Changes to an antibody Fv directed at a phage side tail fibre repeat

The target was bacteriophage lambda Stf, side tail fibre-repeat-2, from an uncultured Caudovirales phage.

Target sequence: MASNSQIAFTPLGDTLLVPAAAVASTGLQAPVYAKFDGQNVGQYRVINNGLNTVFLGTGPTAAIAEANAVAPAAGVPSAAIVLVPGTVEVLRFGAGTFFSGLAAAATTVFILPGQGI

Starting heavy chain (HC) and light chain (LC), each numbered sequentially: VH: QVQLVQSGAEVKKPGASVKVSCKGSGYTFYLHELHWVRQAPGQRLEWIGEILVIYGKPKYNQKFKGRVTLTVDISASTAYMELSSLRSEDTAVYYCARYVLSDDAGDYFDIWGQGTLVTVSS VL: DVVMTQSPLSLPVTPGEPASISCRSSQSVVAAFGKTYLNWYLQKPGQSPQLLIYGASNRFSGVPDRFSGSGSGTDFTLKISRVEAEDVGVYYCMQGLKPPYTFGQGTKVEIK

Predicted structure:
């Protein structure tokens, strides 16, 4: 049933667990394995496996990812990616991007590097 | 039963190093951060640092940076704190504590090790 | 560093009477979403600390309901409605928002 326009996502590394709570989590880098051939892996499958919206900060360093893990407010935009509960999306970032999660209560985000869409 | 069990008391001379172990049991060791806290005789509790166990990634109280090293051996469910260049003021009970991300409020330490007395005397 | 100041530092009590311990932080300990990173620990004689209250007012599992926490921002209070002999020890408030995490001086509760 390939006609439903789902392109297979090829996992190209291990899944990163990002624990999110009301303080931006320690910035964590997705694993990069030799099967990426040292290349820029541009895609990440991102899963919010919890009951709270996650504001996912990203960046080239742990500190930048942490600084970007901020909830947006009316008239005050944020660099965070908003992940509602149960979100499963493939998003494009630079290879080796750091991730930090912010949520109202304990929530887990899983991030898997790969390629496909 | 969730437990944190620490290594035994140590007596050291100034300038030496000490390595305290903290073995976790009854839970999935790498799903929690471990924190280290000390208490000098008659003094308040003092936070030393934390380690994100799953990735072995530490953060330190700047007061101790350069003298403290936090590590883990996940296969042994054991965390370690090494403090170097010991001084008499480092005499204290050293605790490890399990950190819990709250489902409903702020985060906390729910389980503490029994403590390890480190005595530094000339 | 966030300075945590407790009052009183010594609290002799008669069993069955109430006790109240104050904790003041030098900065707000409220994180995103209004989550308060203020905890109360009890260290009984010869023991490791044990959690009583987290998030300023949430009683930890197994803690008797005679213990209650209140406060917001920078001013917090731990109350024991009727002190029992098993409640003796040193009570510490702690902020867990800004590293280095810091504790109050402790309040020694003892039977007079």
């Amino acid at each position: 049933m390939a006609s439903n326009s789902q392109i297979a996502f090829t996992p190209l590394g291990d899944t990163l667990l990002v624990p999110a709570a009301a303080v931006a989590s320690t910035g964590l880098q997705a694993p990069v394995y030799a099967k990426f051939d040292g290349q820029n892996v541009g895609q990440y499958r991102v899963i919010n496996n919890g009951l709270n919206t996650v504001f996912l900060g990203t960046g080239p360093t742990a500190a930048i990812a942490e600084a970007n893990a901020v909830a947006p407010a009316a008239g005050v935009p944020s660099a965070a990616i908003v992940l509602v509960p149960g979100t499963v999306e493939v998003l494009r970032f630079g290879a080796g991007t750091f991730f930090s999660g912010l949520a109202a209560a304990a929530t887990t985000v899983f991030i898997l590097p790969g390629q496909g869409i | 039963q969730v437990q944190l069990v620490q290594s035994g008391a140590e007596v050291k001379k100034p300038g030496a190093s000490v390595k305290v172990s903290c073995k976790g049991s009854g839970y999935t060791f790498y799903l929690h951060e471990l924190h280290w806290v000390r208490q000098a005789p008659g003094q308040r509790l003092e936070w030393i640092g934390e380690i994100l166990v799953i990735y072995g990634k530490p953060k330190y109280n700047q007061k101790f940076k350069g003298r403290v090293t936090l590590t883990v051996d996940i296969s042994a469910s054991t965390a370690y704190m090494e403090l170097s260049s010991l001084r008499s003021e480092d005499t204290a009970v050293y605790y490890c504590a399990r950190y819990v991300l709250s489902d409903d409020a702020g985060d906390y330490f729910d389980i503490w090790g029994q403590g390890t007395l480190v005595t530094v005397s000339s | 560093d966030v300075v945590m100041t407790q009052s009183p530092l010594s609290l002799p009590v008669t069993p069955g009477e109430p006790a109240s311990i104050s904790c003041r932080s030098s900065q707000s300990v409220v994180a995103a979403f209004g989550k308060t990173y203020l905890n109360w620990y009890l260290q009984k004689p010869g023991q490791s600390p044990q959690l009583l209250i987290y998030g300023a007012s949430n009683r930890f599992s197994g803690v008797p309901d005679r213990f209650s926490g209140s406060g917001s921002g920078t001013d917090f209070t731990l109350k024991i409605s009727r002190v029992e002999a098993e409640d003796v020890g040193v009570y510490y408030c702690m902020q867990g928002l800004k590293p280095p995490y810091t504790f109050g001086q402790g309040t020694k509760v003892e039977i007079k």

All structures and binding outcomes described here were computed predictions, with no experiment behind them.

The first candidate combined HC Leu31Ile in CDR-H1 with LC Ala31Leu in CDR-L1. The starting design, which served as the parent, could not be placed reliably on the target, so neither old residue had known contacts. With both changes made, binding was expected to decrease. The candidate had no reliable placement either, and the loss could not be assigned to one change.

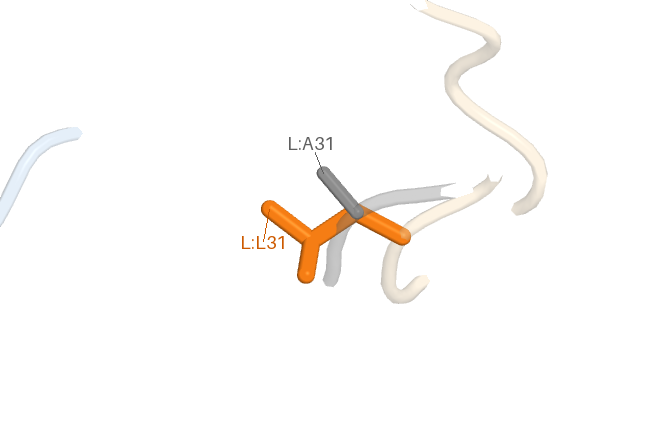
LC Ala31Leu is shown with the old binder laid onto the new pose, the old side chain gray and the new one orange, while target residues, blue in other close-ups, are too distant to be drawn. In every panel, a dashed line is a polar contact in that particular model; only those that persist from model to model count as bonds in the text.

The second candidate paired HC Val53Pro in CDR-H2 with LC Tyr37Gln in CDR-L1, again at positions without known partners. In a word, the prediction was worse. No dependable complex emerged to show whether the restricted proline backbone or the missing aromatic ring mattered more.

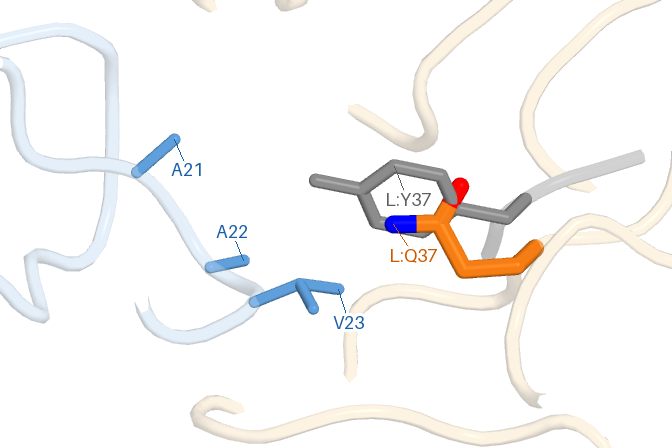
LC Tyr37Gln is shown with target Ala21, Ala22 and Val23.

HC Asp107Met replaced an acidic CDR-H3 residue, whose contacts were likewise unknown, with a flexible nonpolar one. Under this change, predicted affinity moved downward. The binding mode remained unresolved and offered no explanation.

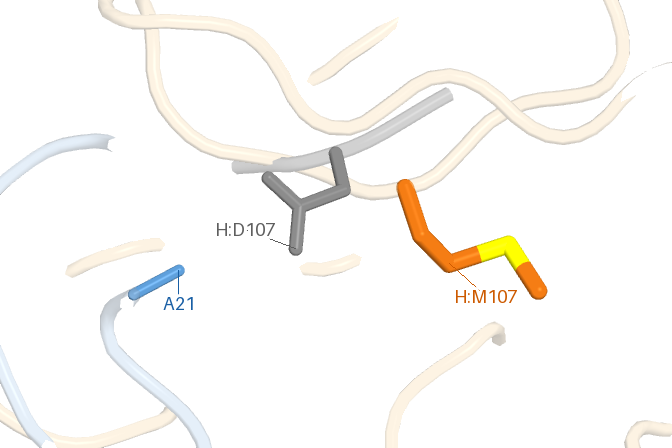
HC Asp107Met is shown with target Ala21.

HC Ala105Gly removed a methyl group from another CDR-H3 residue with no assignable contacts. Binding was expected to increase greatly, and this candidate became the parent. The Fv now took up a defined position on a surface rich in alanine and leucine, with HC Gly105 just brushing target Ala104 and Ala105. So light a contact was unlikely to supply the gain itself. More probably, glycine let the loop approach closely or adopt a backbone conformation that a side chain would disfavor.

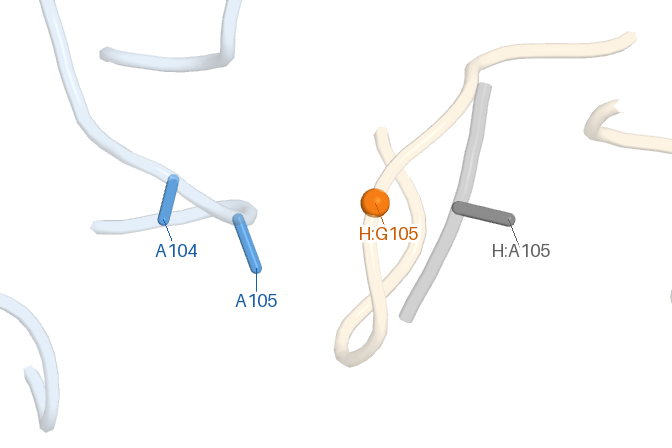
HC Ala105Gly is shown with target Ala104 and Ala105.

HC Gly105Trp put the largest side chain at the same position, beside target Ala104 and Ala105. The predicted result was, in short, far worse. The complex could no longer be modelled with confidence, as might happen if the indole lacked room or the loop needed the flexibility of glycine.

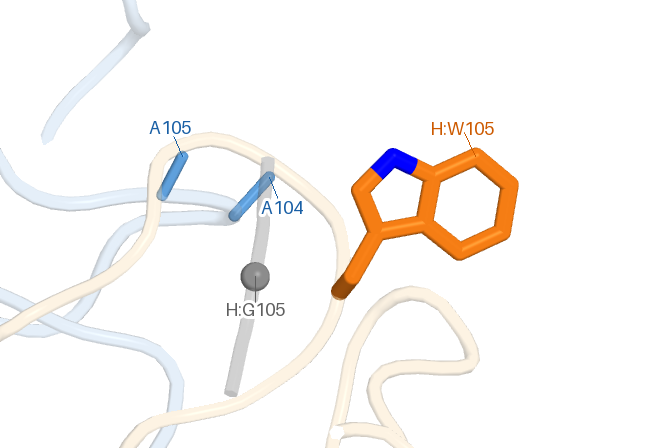
HC Gly105Trp is shown with target Ala104 and Ala105.

HC Lys59Tyr altered a CDR-H2 lysine that lay against target Thr26 and formed a hydrogen bond with it. Modelled affinity moved sharply downward, and the placement became uncertain. Tyrosine can also donate a hydrogen bond, but its rigid ring probably could not reproduce the reach and angle of the flexible lysine.

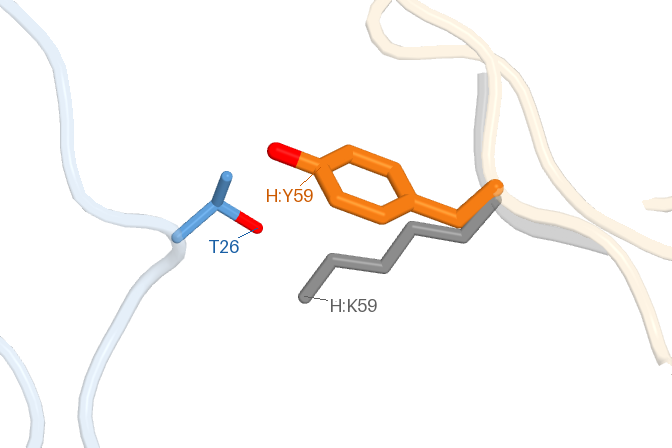
HC Lys59Tyr is laid onto the parent's pose beside target Thr26.

LC Lys35Trp changed a CDR-L1 lysine that rested against target Ala22 and Ala104. Binding was expected to fall far below that of the parent, and no credible complex was obtained. The methylene groups of lysine provide a slender nonpolar surface, which may have fitted between these two target loops where a broad ring could not.

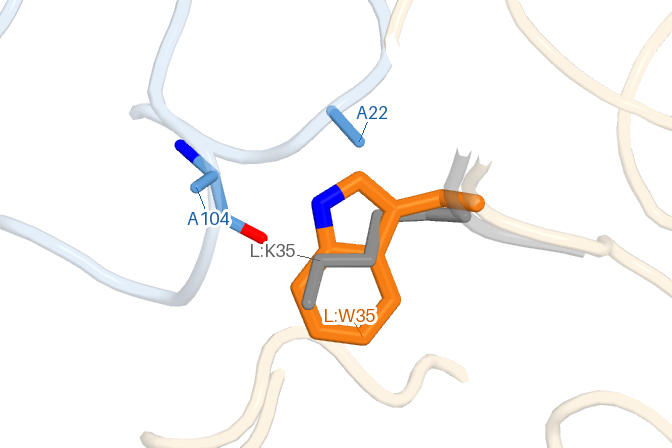
LC Lys35Trp is laid onto the parent's pose beside target Ala22 and Ala104.

LC Phe33Gly removed a CDR-L1 ring that nestled among target Ala22, Phe55, Ala71, Leu102, Ala103 and Ala104. Put briefly, the prediction was much worse. The Fv lost its defined position, suggesting that the ring had anchored it in this hydrophobic patch, although glycine could also have loosened the loop.

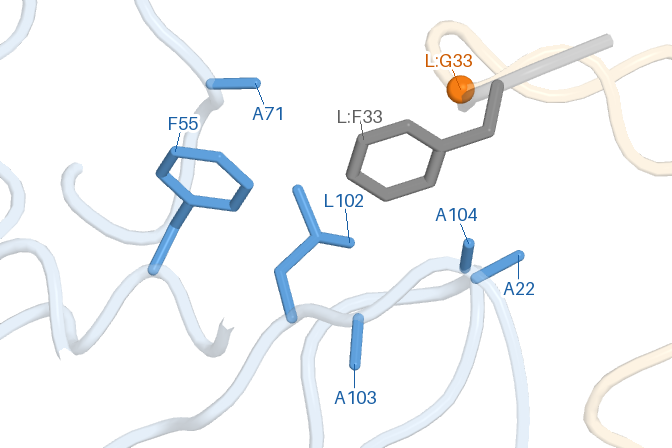
LC Phe33Gly is laid onto the parent's pose among target Ala22, Phe55, Ala71, Leu102, Ala103 and Ala104.

LC Phe33Val exchanged the same ring, in the same patch, for a small branched hydrophobic group. Predicted affinity dropped steeply, again without a trustworthy placement. Taken with the glycine result, this implied that nonpolar character alone was insufficient, and that the site called for the reach or flat face of phenylalanine.

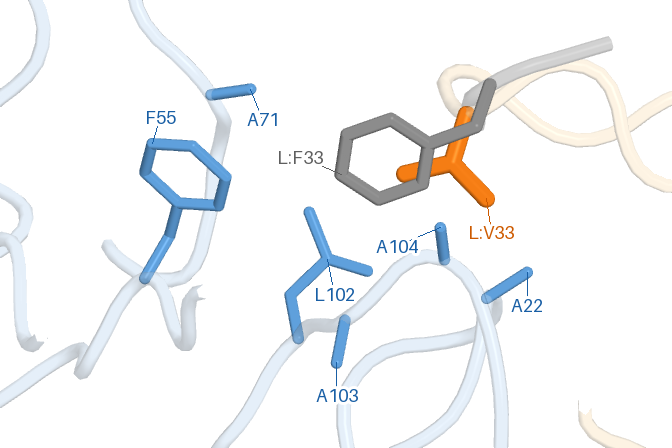
LC Phe33Val is laid onto the parent's pose among target Ala22, Phe55, Ala71, Leu102, Ala103 and Ala104.

HC Ser102Tyr enlarged a CDR-H3 residue whose backbone was hydrogen bonded to the backbone of target Ala106. Once this change was made, binding was expected to decrease greatly, and new contacts could not be assigned. A backbone bond does not use the side chain directly, but it requires the two chains to lie close together, which the bulk of tyrosine may have prevented.

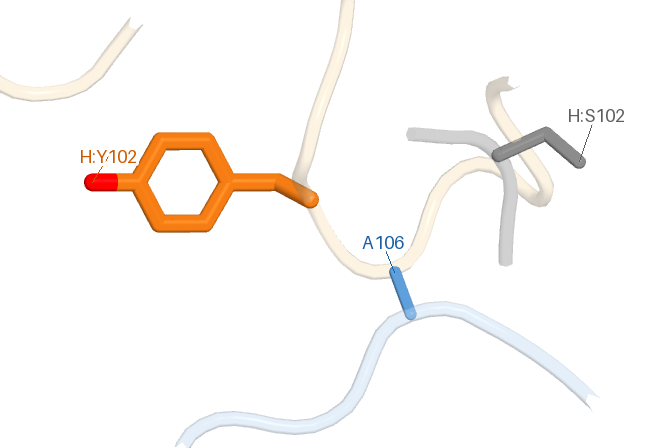
HC Ser102Tyr is laid onto the parent's pose beside target Ala106.

HC Tyr55Phe removed the hydroxyl from a CDR-H2 tyrosine that leaned on target Leu16 and Leu28 and hydrogen bonded to the backbone of target Leu17. The computed verdict was far worse. Although the ring was kept, the binding mode became unclear. The hydroxyl's bond therefore seemed important, perhaps because it fixed the ring's position on an otherwise greasy surface.

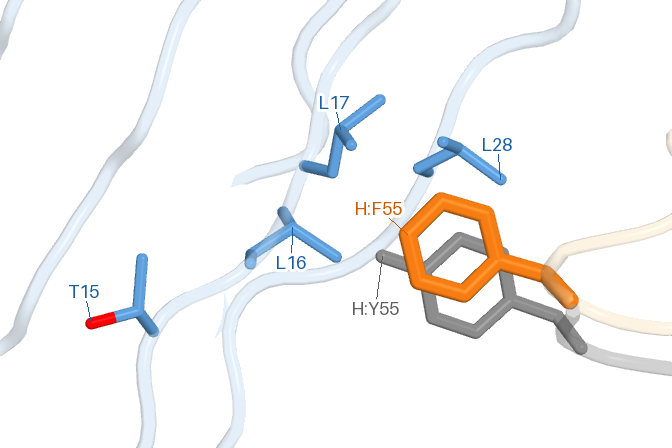
HC Tyr55Phe is shown with target Thr15, Leu16, Leu17 and Leu28.

LC Leu97Phe enlarged a CDR-L3 residue that only grazed target Val23. Under this change, modelled affinity moved far downward, and the Fv had no settled position. The faint original contact did not explain so large an effect, though the ring may have crowded the target or neighboring binder loops.

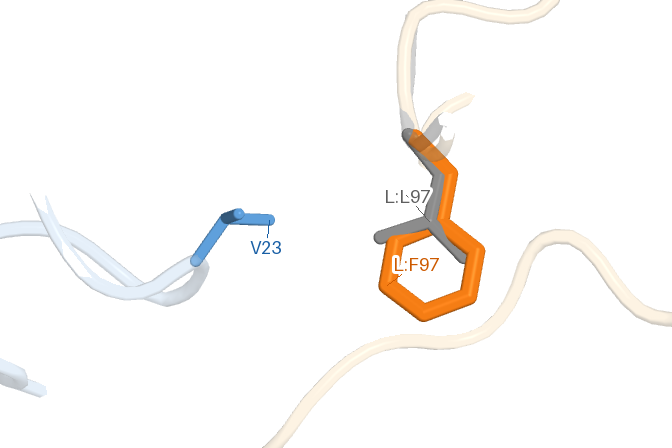
LC Leu97Phe is shown with target Val23.

The next candidate combined HC Gly105Ala with LC Pro99Leu in CDR-L3. The glycine had skimmed target Ala104 and Ala105, whereas the proline had no persistent target contact. Binding was expected to decrease relative to the parent. The complex could still be modelled, but neither new residue engaged the target consistently, and the backbone of target Ala22 lost its hydrogen bonds to LC Tyr37 and to the backbone of LC Ala32.

The decline was consistent with a preference for glycine at HC position 105, although this comparison did not separate the two changes. The candidate also differed from the starting design only by LC Pro99Leu, so its retention of a defined complex hinted that the leucine helped indirectly.

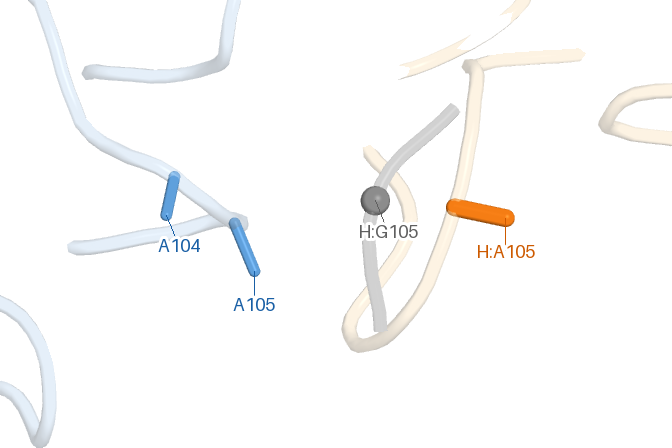
HC Gly105Ala is shown with target Ala104 and Ala105.

HC Leu101Phe altered a CDR-H3 leucine that sat against target Pro19, Ala21 and Ala106. In sum, the prediction was far worse, and no convincing arrangement of the partners remained. These compact target residues probably formed a surface that accommodated leucine more readily than a wider, rigid ring.

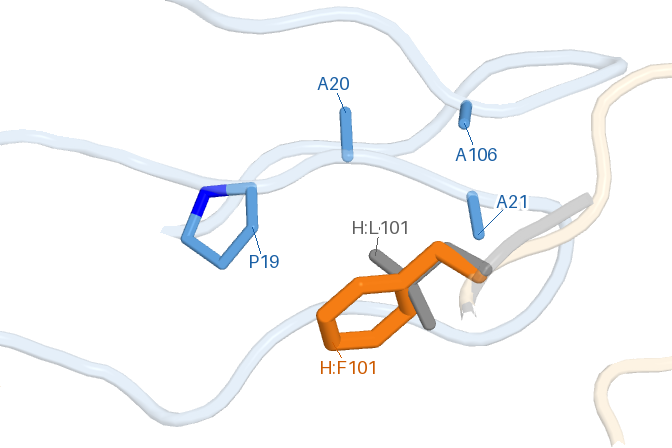
HC Leu101Phe is laid onto the parent's pose beside target Pro19, Ala20, Ala21 and Ala106.

HC Gly105Val introduced a branched side chain where glycine lightly met target Ala104 and Ala105. Predicted affinity fell a long way, and the interface could not be resolved. Valine is much smaller than tryptophan, so the difficulty appeared to begin close to the backbone, through either crowding or restricted conformation.

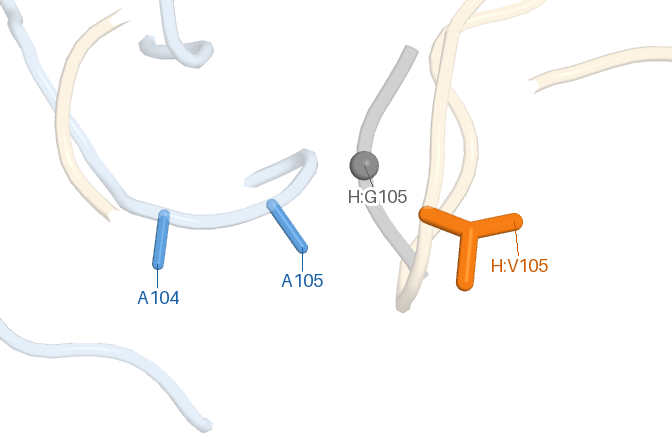
HC Gly105Val is shown with target Ala104 and Ala105.

HC Gly105Pro replaced that glycine, at the edge of the same two target alanines, with the most constrained residue. Binding was expected to weaken greatly, and the placement was again unreliable. Proline adds bulk and excludes many backbone angles open to glycine, so either explanation remained possible.

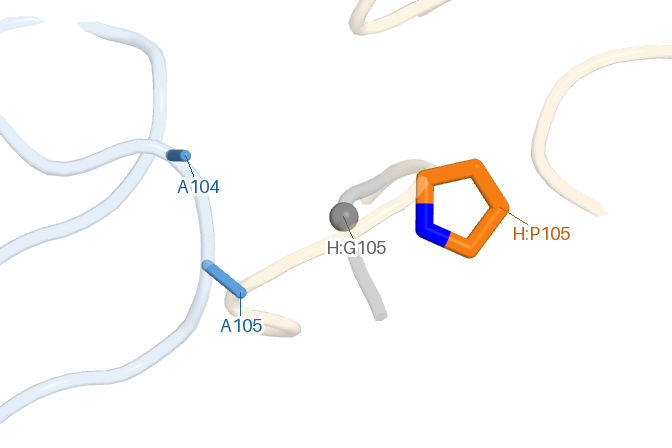
HC Gly105Pro is laid onto the parent's pose beside target Ala104 and Ala105.

Another candidate joined HC Asp107Met with LC Pro99Leu. In the parent, the aspartate made only glancing contact with target Ala21, and the proline had no lasting target partner. In a word, the prediction was better, and both changes were kept. Neither new residue contacted the target steadily, and HC Leu101 no longer rested on target Ala106, so the contacts did not explain the gain. Removal of a charge near a nonpolar surface, or altered packing among the binder loops, might have contributed. Neither change could be credited alone, and HC Asp107Met by itself had been unfavorable in the starting design.

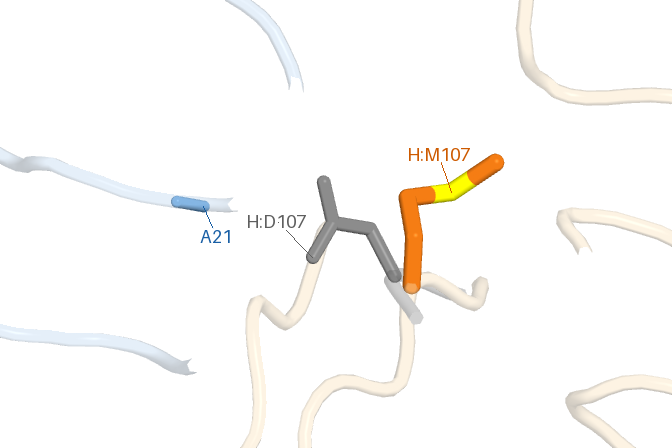
HC Asp107Met is shown with target Ala21.

This candidate was the best design overall, carrying HC Ala105Gly, HC Asp107Met and LC Pro99Leu. It was predicted to bind far better than the starting design, although its interface was modelled with only moderate confidence.

Final sequences: VH: QVQLVQSGAEVKKPGASVKVSCKGSGYTFYLHELHWVRQAPGQRLEWIGEILVIYGKPKYNQKFKGRVTLTVDISASTAYMELSSLRSEDTAVYYCARYVLSDDGGMYFDIWGQGTLVTVSS VL: DVVMTQSPLSLPVTPGEPASISCRSSQSVVAAFGKTYLNWYLQKPGQSPQLLIYGASNRFSGVPDRFSGSGSGTDFTLKISRVEAEDVGVYYCMQGLKLPYTFGQGTKVEIK

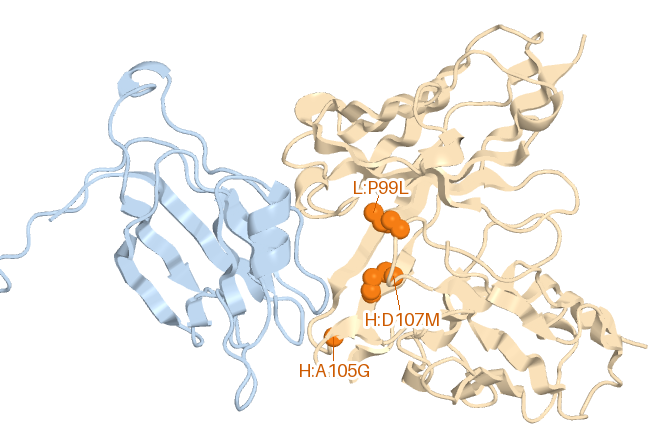
The whole final complex is shown with the target pale blue, the binder pale orange and the side chains that differ from the start as orange spheres.

Taken together, the predictions favored a binder that fitted closely against the target's nonpolar surface and hydrogen bonded to its backbone. In CDR-L1, this meant an aromatic ring at LC Phe33 for the patch around target Phe55 and Leu102, and a slender chain at LC Lys35. Alongside them, LC Ala31 and Ala32 met target Ala22, the latter through a backbone hydrogen bond, and LC Tyr37 covered target Val23. In CDR-H2, the predictions favored the hydroxyl-bearing ring of HC Tyr55 for the backbone of target Leu17, and the flexible donor HC Lys59 for target Thr26. HC Leu52, Ile54 and Lys57 added packing nearby but were never varied.

In CDR-H3, the preferred residues were an aliphatic HC Leu101, a small HC Ser102 and, above all, HC Gly105, with HC Met107 and LC Leu99 favored as a pair despite making no steady target contact. The predictions argued against adding a side chain at HC position 105, shrinking LC Phe33 or removing the hydroxyl of HC Tyr55. They also disfavored every aromatic ring tried in place of a smaller or more flexible contact residue, even on this largely hydrophobic site.